# Mutating a minibinder against a Pseudomonas DUF6388 protein

The target is a DUF6388 family protein from Pseudomonas, possibly a single domain of it. Its site is mostly helical, with a hydrophobic patch bordered by charged residues.

Target sequence: MTVDEYYEKQRRTVFENAAISRGLAVDEFVIRLVATSPKQAQEWRLDQHRKVAEALGMEWSEYKQLNNIAE

Starting binder, 91 residues: MNNEIALIILAVLEFALKRAKNGEKVGGVDPEAVERIVDEISESVKNGRPPSKETLRDARDLMREMFSKAHPFDSDLPEEILDEIDEELEQ

Modelled complex:
């Protein structure tokens, strides 16, 4: 395991535990701390969906339809 | 090794920095200051060492400013994080 891999694993584990102890999904934990408005928070949640669609190799329009996402 | 608070700080500041570099508004974020603090804490964690108290104070002040500009999602989380940093500083 490289130093970078160890660091990333350590970071992810600690952050996940902090989010779980507060009943939050990991990304929602950070979004709630930083977003300046509910609208900005929703825009950031949509960005995460776009990343998932890309990882799945799915067209964004298809992903939105399957997940009932309205832009 | 227990760098829990350092890793929480990194997660928050790296997220804020990424959004600011994309041209999005993130209150209380000076990208150069955030990047310096992220670099300092990241290096400490990679070497298995706690961040210096000077770095932790800088991070706390920056995060307090950022949290003051953030939307209050009816949560105690910002205060909990700041309290955890203060506890680390008192050691």
């Amino acid at each position: 395991m490289t130093v970078d891999e160890y660091y990333e694993k350590q970071r992810r584990t600690v952050f996940e535990n902090a989010a779980i102890s507060r009943g939050l999904a990991v990304d929602e934990f950070v979004i709630r701390l930083v977003a300046t408005s509910p609208k900005q928070a929703q825009e950031w949640r949509l960005d995460q969906h776009r990343k998932v669609a890309e990882a799945l190799g799915m067209e964004w329009s298809e992903y939105k339809q399957l997940n009932n996402i309205a832009e | 090794m227990n760098n829990e608070i350092a890793l929480i700080i990194l997660a928050v500041l790296e997220f804020a920095l990424k959004r600011a570099k994309n041209g999005e508004k993130v209150g209380g974020v000076d990208p150069e200051a955030v990047e310096r603090i992220v670099d300092e804490i990241s290096e400490s964690v990679k070497n298995g060492r706690p961040p210096s108290k000077e770095t932790l104070r800088d991070a706390r002040d920056l995060m307090r400013e950022m949290f003051s500009k953030a939307h209050p999602f009816d949560s105690d989380l910002p205060e909990e994080i700041l309290d955890e940093i203060d506890e680390e500083l008192e050691q």

The target's patch includes Phe15, Phe29, Leu33, Val34 and Trp44, while Arg11, Arg22 and Asp47 supply charges. Each candidate is made from, and compared with, the best design so far, called the parent sequence. All structures and outcomes are computed, and none has been tested by experiment.

## Alanine 11 to glutamine

Binder Ala11, in helix 1, packs against target Phe15. Engineered into the parent sequence, the mutation to glutamine tightens predicted binding and is carried forward. Gln11 keeps the ring contact and adds a hydrogen bond to target Arg11, a partner that alanine's methyl group cannot satisfy. This bond likely explains the gain.

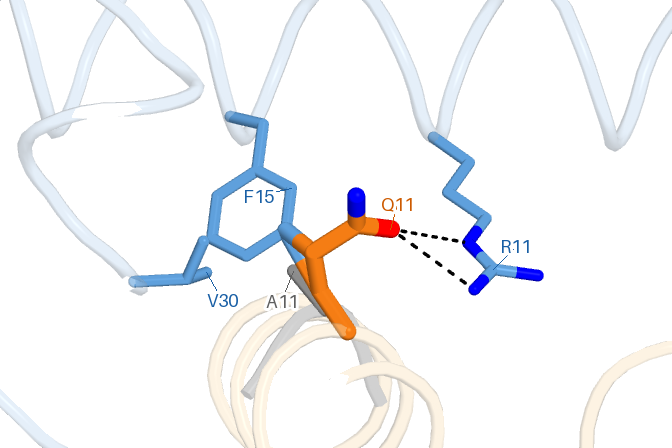
Alanine 11 (gray) to glutamine (orange), with target Arg11, Phe15 and Val30 (blue). Only one of the repeated predictions is pictured each time, with dashes for its possible hydrogen bonds; the description keeps to bonds found in a majority of the models.

## Isoleucine 81 to tryptophan

Binder Ile81, in helix 4, rests on target Leu33. Tryptophan here is a predicted loss for binding. The candidate has no reliable bound arrangement, perhaps because the indole is too bulky for this space.

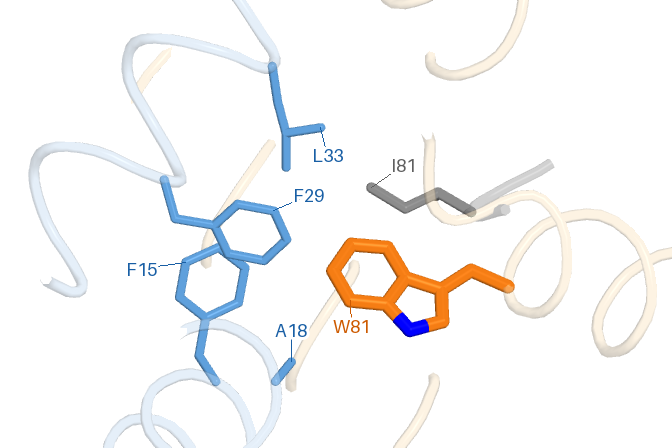
Isoleucine 81 to tryptophan, with target Phe15, Ala18, Phe29 and Leu33.

## Phenylalanine 73 to glutamate

The binder's loop residue Phe73 lies against target Arg32, Ala35, Pro38 and Ala41. Relative to the parent sequence, glutamate makes a poorer binder in the model. No dependable complex emerges. Despite the nearby arginine, a carboxylate probably cannot replace a ring among these largely nonpolar surfaces.

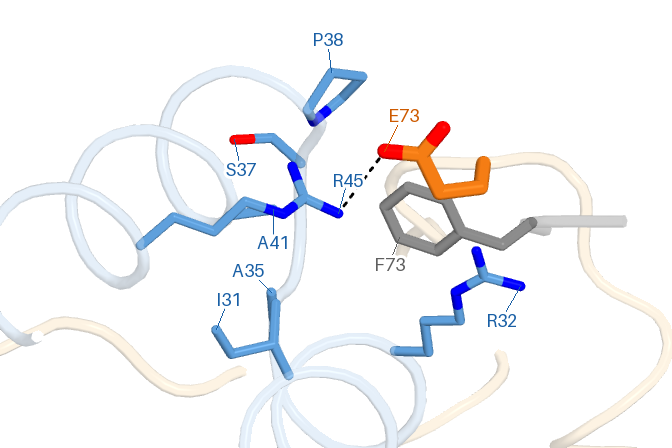
Phenylalanine 73 to glutamate, with target residues including Arg32, Ala35, Pro38 and Ala41.

## Lysine 69 to asparagine and aspartate 74 to glutamate

Binder Lys69, in helix 3, grazes target Thr36, and loop residue Asp74 has no lasting target contact. Given both mutations, the binder is expected to bind about as before, so the parent sequence stays. Both positions remain peripheral, which may explain the tolerance. Elsewhere, binder Val26 gains contact with target Val34, while binder Leu7 leaves target Gln10.

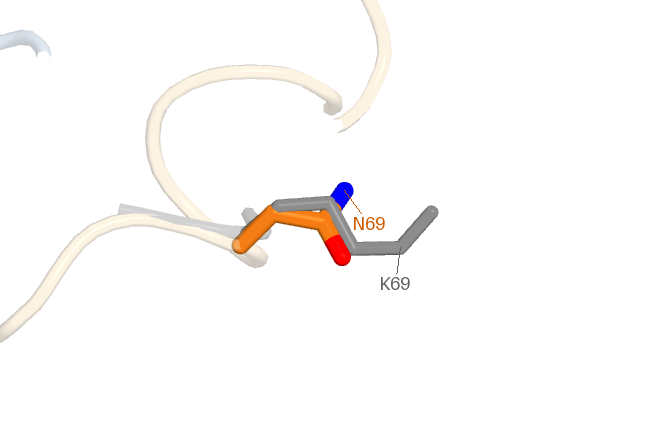
Lysine 69 to asparagine, with no target residue near enough to draw.

## Arginine 19 to glutamine and phenylalanine 73 to tyrosine

Binder Arg19, in helix 1, packs on target Trp44 and forms a salt bridge with Asp47, though it sits near the like charge of Lys51. Binder Phe73 lies in its niche beside target Pro38. The double variant is predicted to bind worse. Its placement on the target is uncertain, and the effects of removing a charge and adding a hydroxyl cannot be separated.

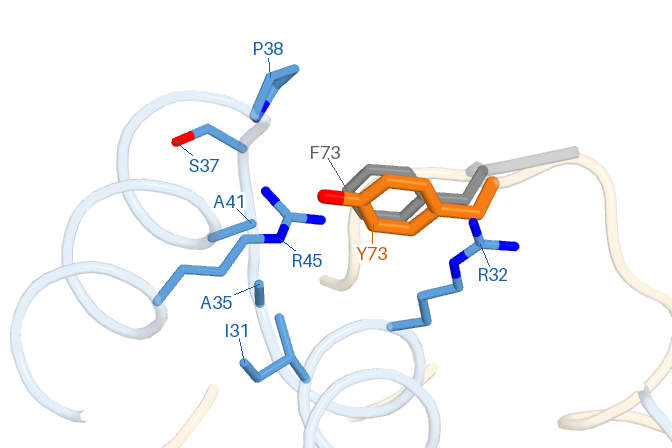
Phenylalanine 73 to tyrosine, with target residues including Arg32, Ala35, Pro38 and Ala41.

## Lysine 69 to serine

Binder Lys69 only brushes target Thr36. The mutation to serine preserves predicted binding, and the parent sequence is unchanged. Ser69 is just as marginal a contact, suggesting that the lysine contributes little. A new backbone hydrogen bond between binder Phe73 and target Arg32 brings no evident benefit.

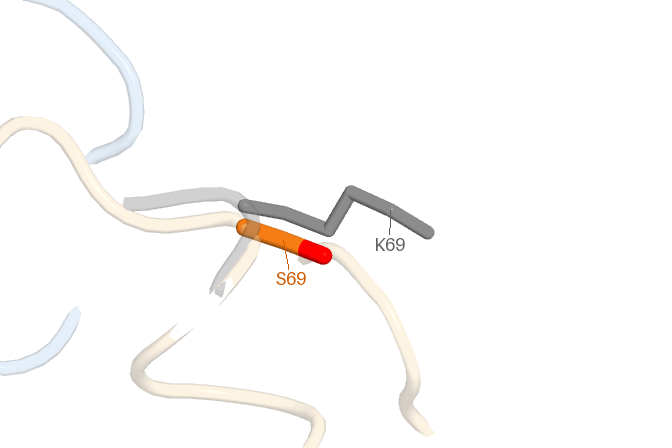
Lysine 69 to serine, with no target residue within drawing range.

## Histidine 71 to glycine

Binder His71 joins its loop to target Ala35 through a hydrogen bond between backbones, and packs along Thr36, Ser37 and Pro38. Glycine is a loss for computed binding. The bond survives, but the packing disappears. Binder Pro72 takes over from Phe73 against target Pro38, and binder Ile81 leaves target Leu33. The imidazole probably helps seat the loop.

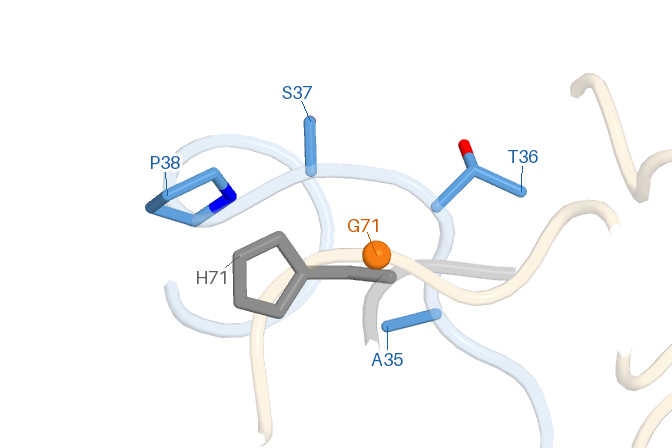
Histidine 71 to glycine, with target Ala35, Thr36, Ser37 and Pro38.

## Alanine 16 to leucine

Binder Ala16, in helix 1, packs on target Val34. Leucine makes the binder poorer than its parent sequence in prediction. Although larger, Leu16 scarcely meets that valine, and binder Phe15 loses target Ile31. The extra bulk may disturb a close fit.

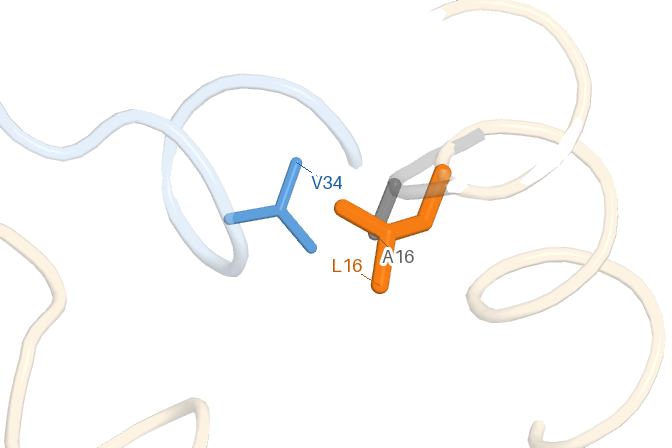
Alanine 16 to leucine, beside target Val34.

## Aspartate 74 to methionine

Binder Asp74 makes no persistent contact with the target. With methionine here, the binder is expected to bind worse. Met74 only skims target Arg32, while binder Leu7, Phe15 and Ala70 lose their packing on target Gln10, Ile31 and Val34, respectively. The local contacts do not explain these wider changes.

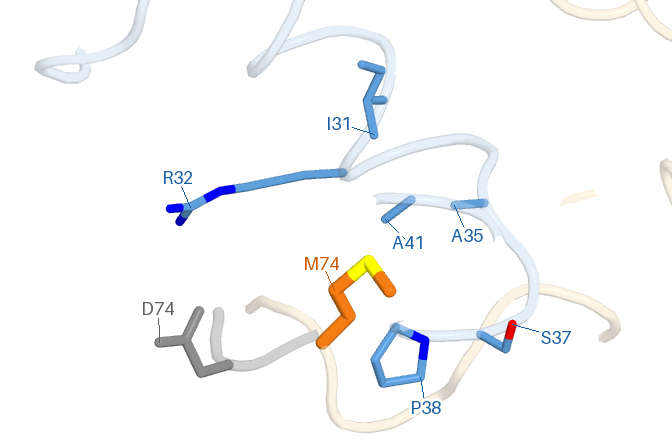
Aspartate 74 to methionine, with the old binder laid onto the new pose and target residues including Arg32, Ala35 and Pro38.

## Arginine 19 to glutamine and proline 78 to threonine

Binder Arg19 engages target Trp44 and Asp47, and binder Pro78, in helix 4, touches target Leu33. The variant is modelled as binding about equally well and is not adopted. Thr78 keeps the leucine contact. Gln19 gives up the salt bridge but packs on and hydrogen-bonds to Trp44, as binder Glu24 loses its own bond to that residue. Relief of repulsion from target Lys51 may offset the lost bridge. This tolerance casts suspicion on Tyr73 in the earlier pair, without proving it responsible.

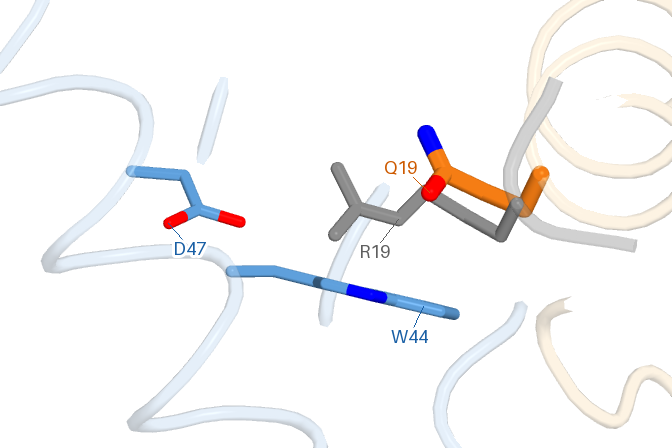
Arginine 19 to glutamine, with target Trp44 and Asp47.

## Histidine 71 to glutamine

Binder His71 lies along the target loop from Ala35 to Ser37 and against Pro38. The mutation to glutamine loosens predicted binding. The candidate finds no well-defined position on the target. Since glycine also fares poorly, the flat ring may matter more than polarity alone.

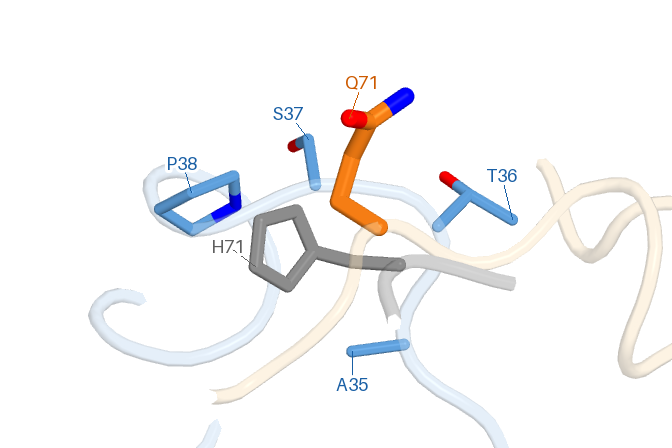
Histidine 71 to glutamine, with target Ala35, Thr36, Ser37 and Pro38.

## Glutamate 80 to valine

Binder Glu80, in helix 4, forms a salt bridge with target Arg22. Valine is a predicted loss for binding. Short and uncharged, Val80 makes no stable target contact, so the missing ion pair is the likely cost.

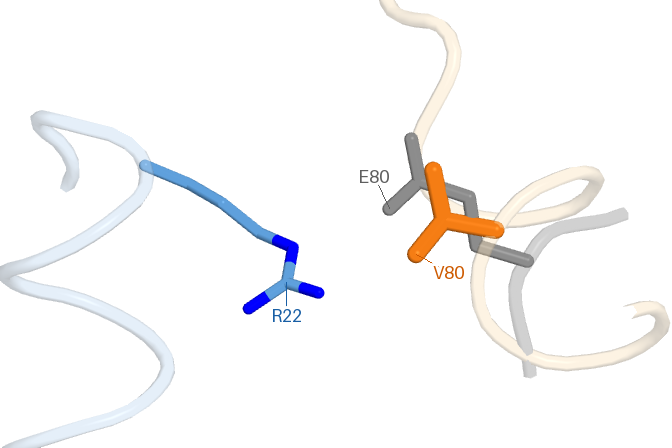
Glutamate 80 to valine, with target Arg22.

## Phenylalanine 15 to tyrosine and lysine 46 to arginine

Binder Phe15, in helix 1, nestles among target Val30, Ile31, Val34 and Trp44. In this parent sequence, binder Lys46 of helix 2 only packs on target Tyr7. Together the mutations make a better binder in the model, and both are carried forward. Tyr15 retains the ring's contacts, while Arg46 keeps Tyr7 and forms a salt bridge with target Asp4. That bridge is a plausible source of the gain, but neither mutation is tested alone.

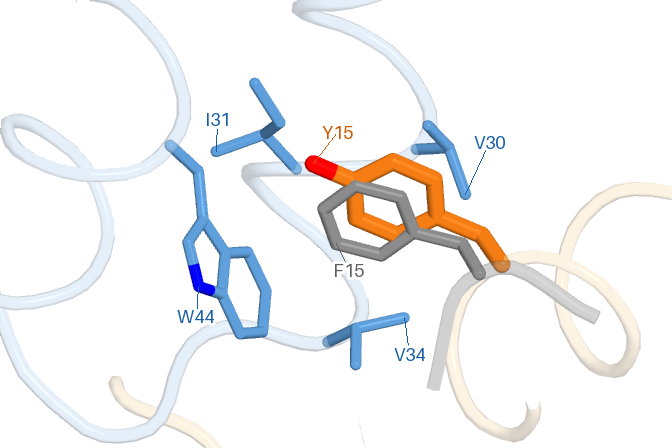
Phenylalanine 15 to tyrosine, with target Val30, Ile31, Val34 and Trp44.

## Phenylalanine 73 to tyrosine and glutamate 80 to tyrosine

Binder Phe73 now packs on target Arg32, Pro38 and Ala41, and binder Glu80 pairs with target Arg22. With both tyrosines, the binder is expected to bind far worse. No trustworthy complex is found. A hydroxyl in a snug niche and the removal of a salt-bridging acid could each contribute.

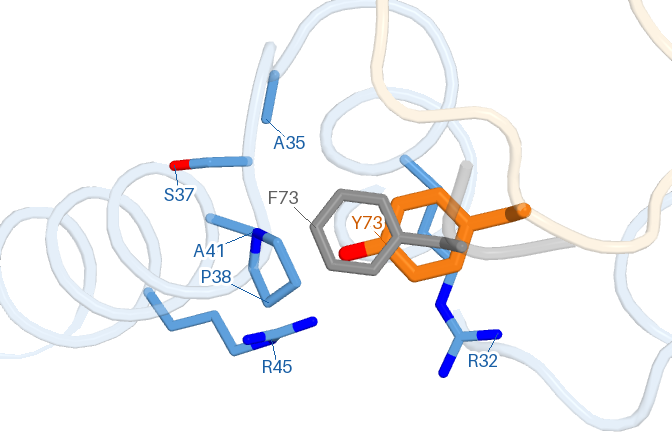
Phenylalanine 73 to tyrosine, with target residues including Arg32, Pro38 and Ala41.

## Valine 26 to leucine

The binder's loop residue Val26 rests against target Trp44. The leucine variant is predicted to bind far worse. Its docking is too uncertain to assign contacts. Leucine is longer and branches farther from the backbone, so this spot may select for shape as well as hydrophobicity.

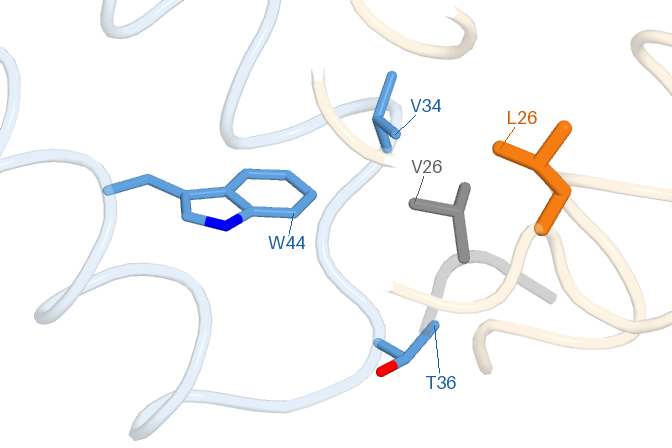
Valine 26 to leucine, with the variant laid onto the earlier design's pose beside target Val34, Thr36 and Trp44.

## Glutamine 11 to glutamate

Binder Gln11 hydrogen-bonds to target Arg11 and packs on target Phe15. The mutation to glutamate tightens modelled binding and enters the parent sequence. Glu11 keeps the packing and turns the hydrogen bond into a salt bridge. Because the two side chains are nearly identical in shape, charge is the likely reason.

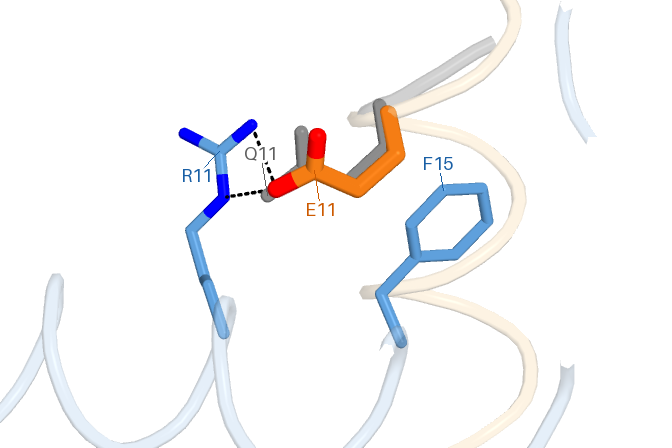
Glutamine 11 to glutamate, with target Arg11 and Phe15.

## Serine 42 to aspartate and valine 45 to leucine

In binder helix 2, Ser42 hardly reaches target Tyr7, while Val45 packs on it. The pair is a gain for predicted binding and is carried forward. Asp42 packs on and hydrogen-bonds to Tyr7 and forms a salt bridge with target Arg11, while Leu45 maintains the ring contact. Elsewhere, binder Val12 gains target Leu33 and binder Ala70 loses target Val34. The new polar contacts may drive the improvement, although leucine's share is unknown.

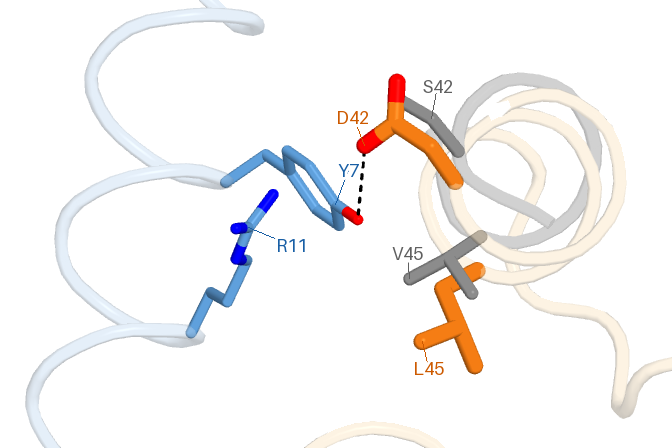
Serine 42 to aspartate and valine 45 to leucine, with target Tyr7 and Arg11.

## Alanine 16 to phenylalanine and arginine 19 to leucine

Binder Ala16 sits against target Val34, and binder Arg19 contacts target Trp44 and Asp47. These mutations make a much poorer binder in prediction. Phe16 and Leu19 still pack on Val34 and Trp44, respectively, but the salt bridge is gone. Binder Tyr15 loses target Ile31, Val26 loses target Val34, and Glu24 loses its hydrogen bond to target Trp44. Crowding at position 16 and lost polarity at position 19 may both be involved.

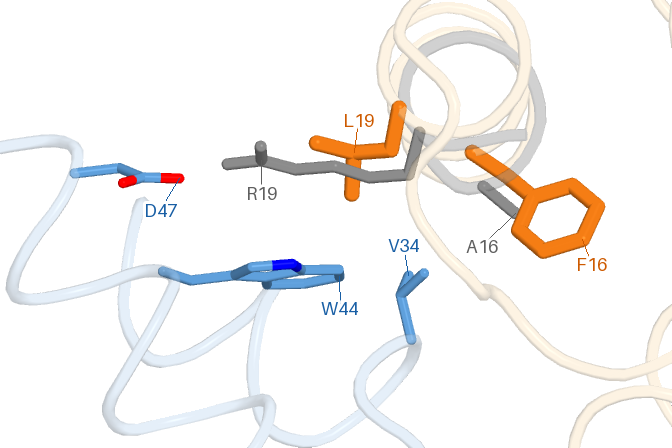
Alanine 16 to phenylalanine and arginine 19 to leucine, with target Val34, Trp44 and Asp47.

## Histidine 71 to glycine

In the current parent sequence, binder His71 still bonds to the backbone of target Ala35 and packs from Thr36 to Pro38. Given glycine, the binder is expected to bind worse. This time even the backbone bond is lost, leaving a faint contact with Thr36. The added helix contacts apparently cannot make up for the missing ring.

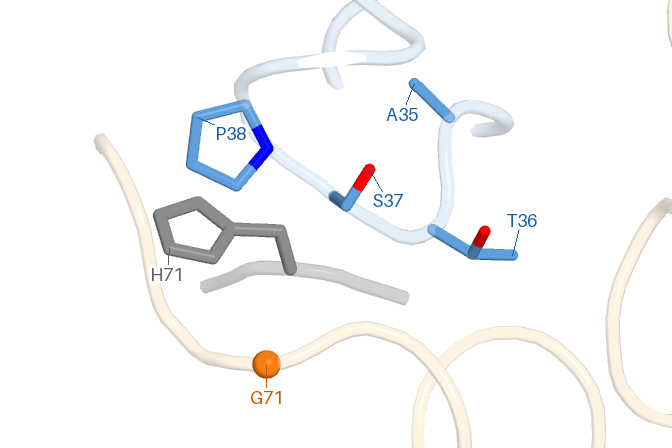
Histidine 71 to glycine, with target Ala35, Thr36, Ser37 and Pro38.

## The resulting design and what the target favors

The best design carries alanine 11 to glutamate (by way of glutamine), phenylalanine 15 to tyrosine, serine 42 to aspartate, valine 45 to leucine and lysine 46 to arginine. It is predicted to bind far better than the starting binder, with a confidently modelled interface.

Final sequence: MNNEIALIILEVLEYALKRAKNGEKVGGVDPEAVERIVDEIDESLRNGRPPSKETLRDARDLMREMFSKAHPFDSDLPEEILDEIDEELEQ

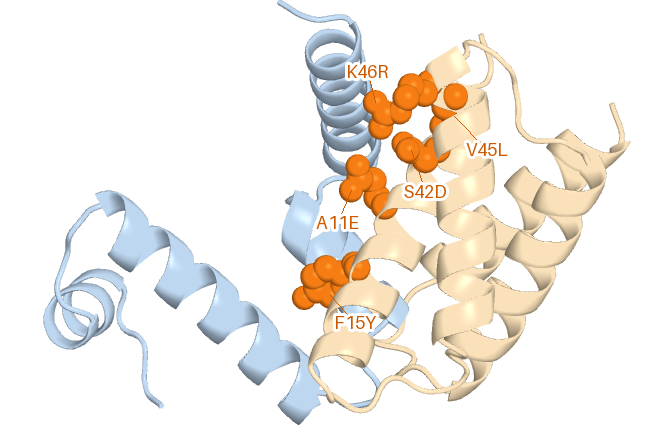
The final complex, with the target pale blue, the binder pale orange and side chains that differ from the start as orange spheres.

The predictions favor a closely fitted hydrophobic center. On the binder, this means an aromatic ring at position 15, alanine at 16 and valine at 26, facing the target's Val34 and Trp44 region, and isoleucine at 81 against target Phe29 and Leu33. They also favor binder His71 and Phe73 on either side of the loop residue Pro72, packing around target Ala35 and Pro38.

Around this center, the predictions reward complementary charge. The clearest case is glutamate at binder position 11, which joins Glu14 and Asp42 around target Arg11. Binder Arg46 pairs with target Asp4 and Glu8 and, with Leu45, packs on target Tyr7. Acids suit the approach to target Arg22, although binder Glu4 and Glu84, rather than Glu80, supply the bridges in the final model. Binder position 69 is permissive, and a polar side chain appears suitable at 19.

The predictions disfavor enlarging binder residues 16, 26 or 81, replacing the rings at 71 or 73, and exchanging the acids at 74 or 80 for hydrophobic side chains.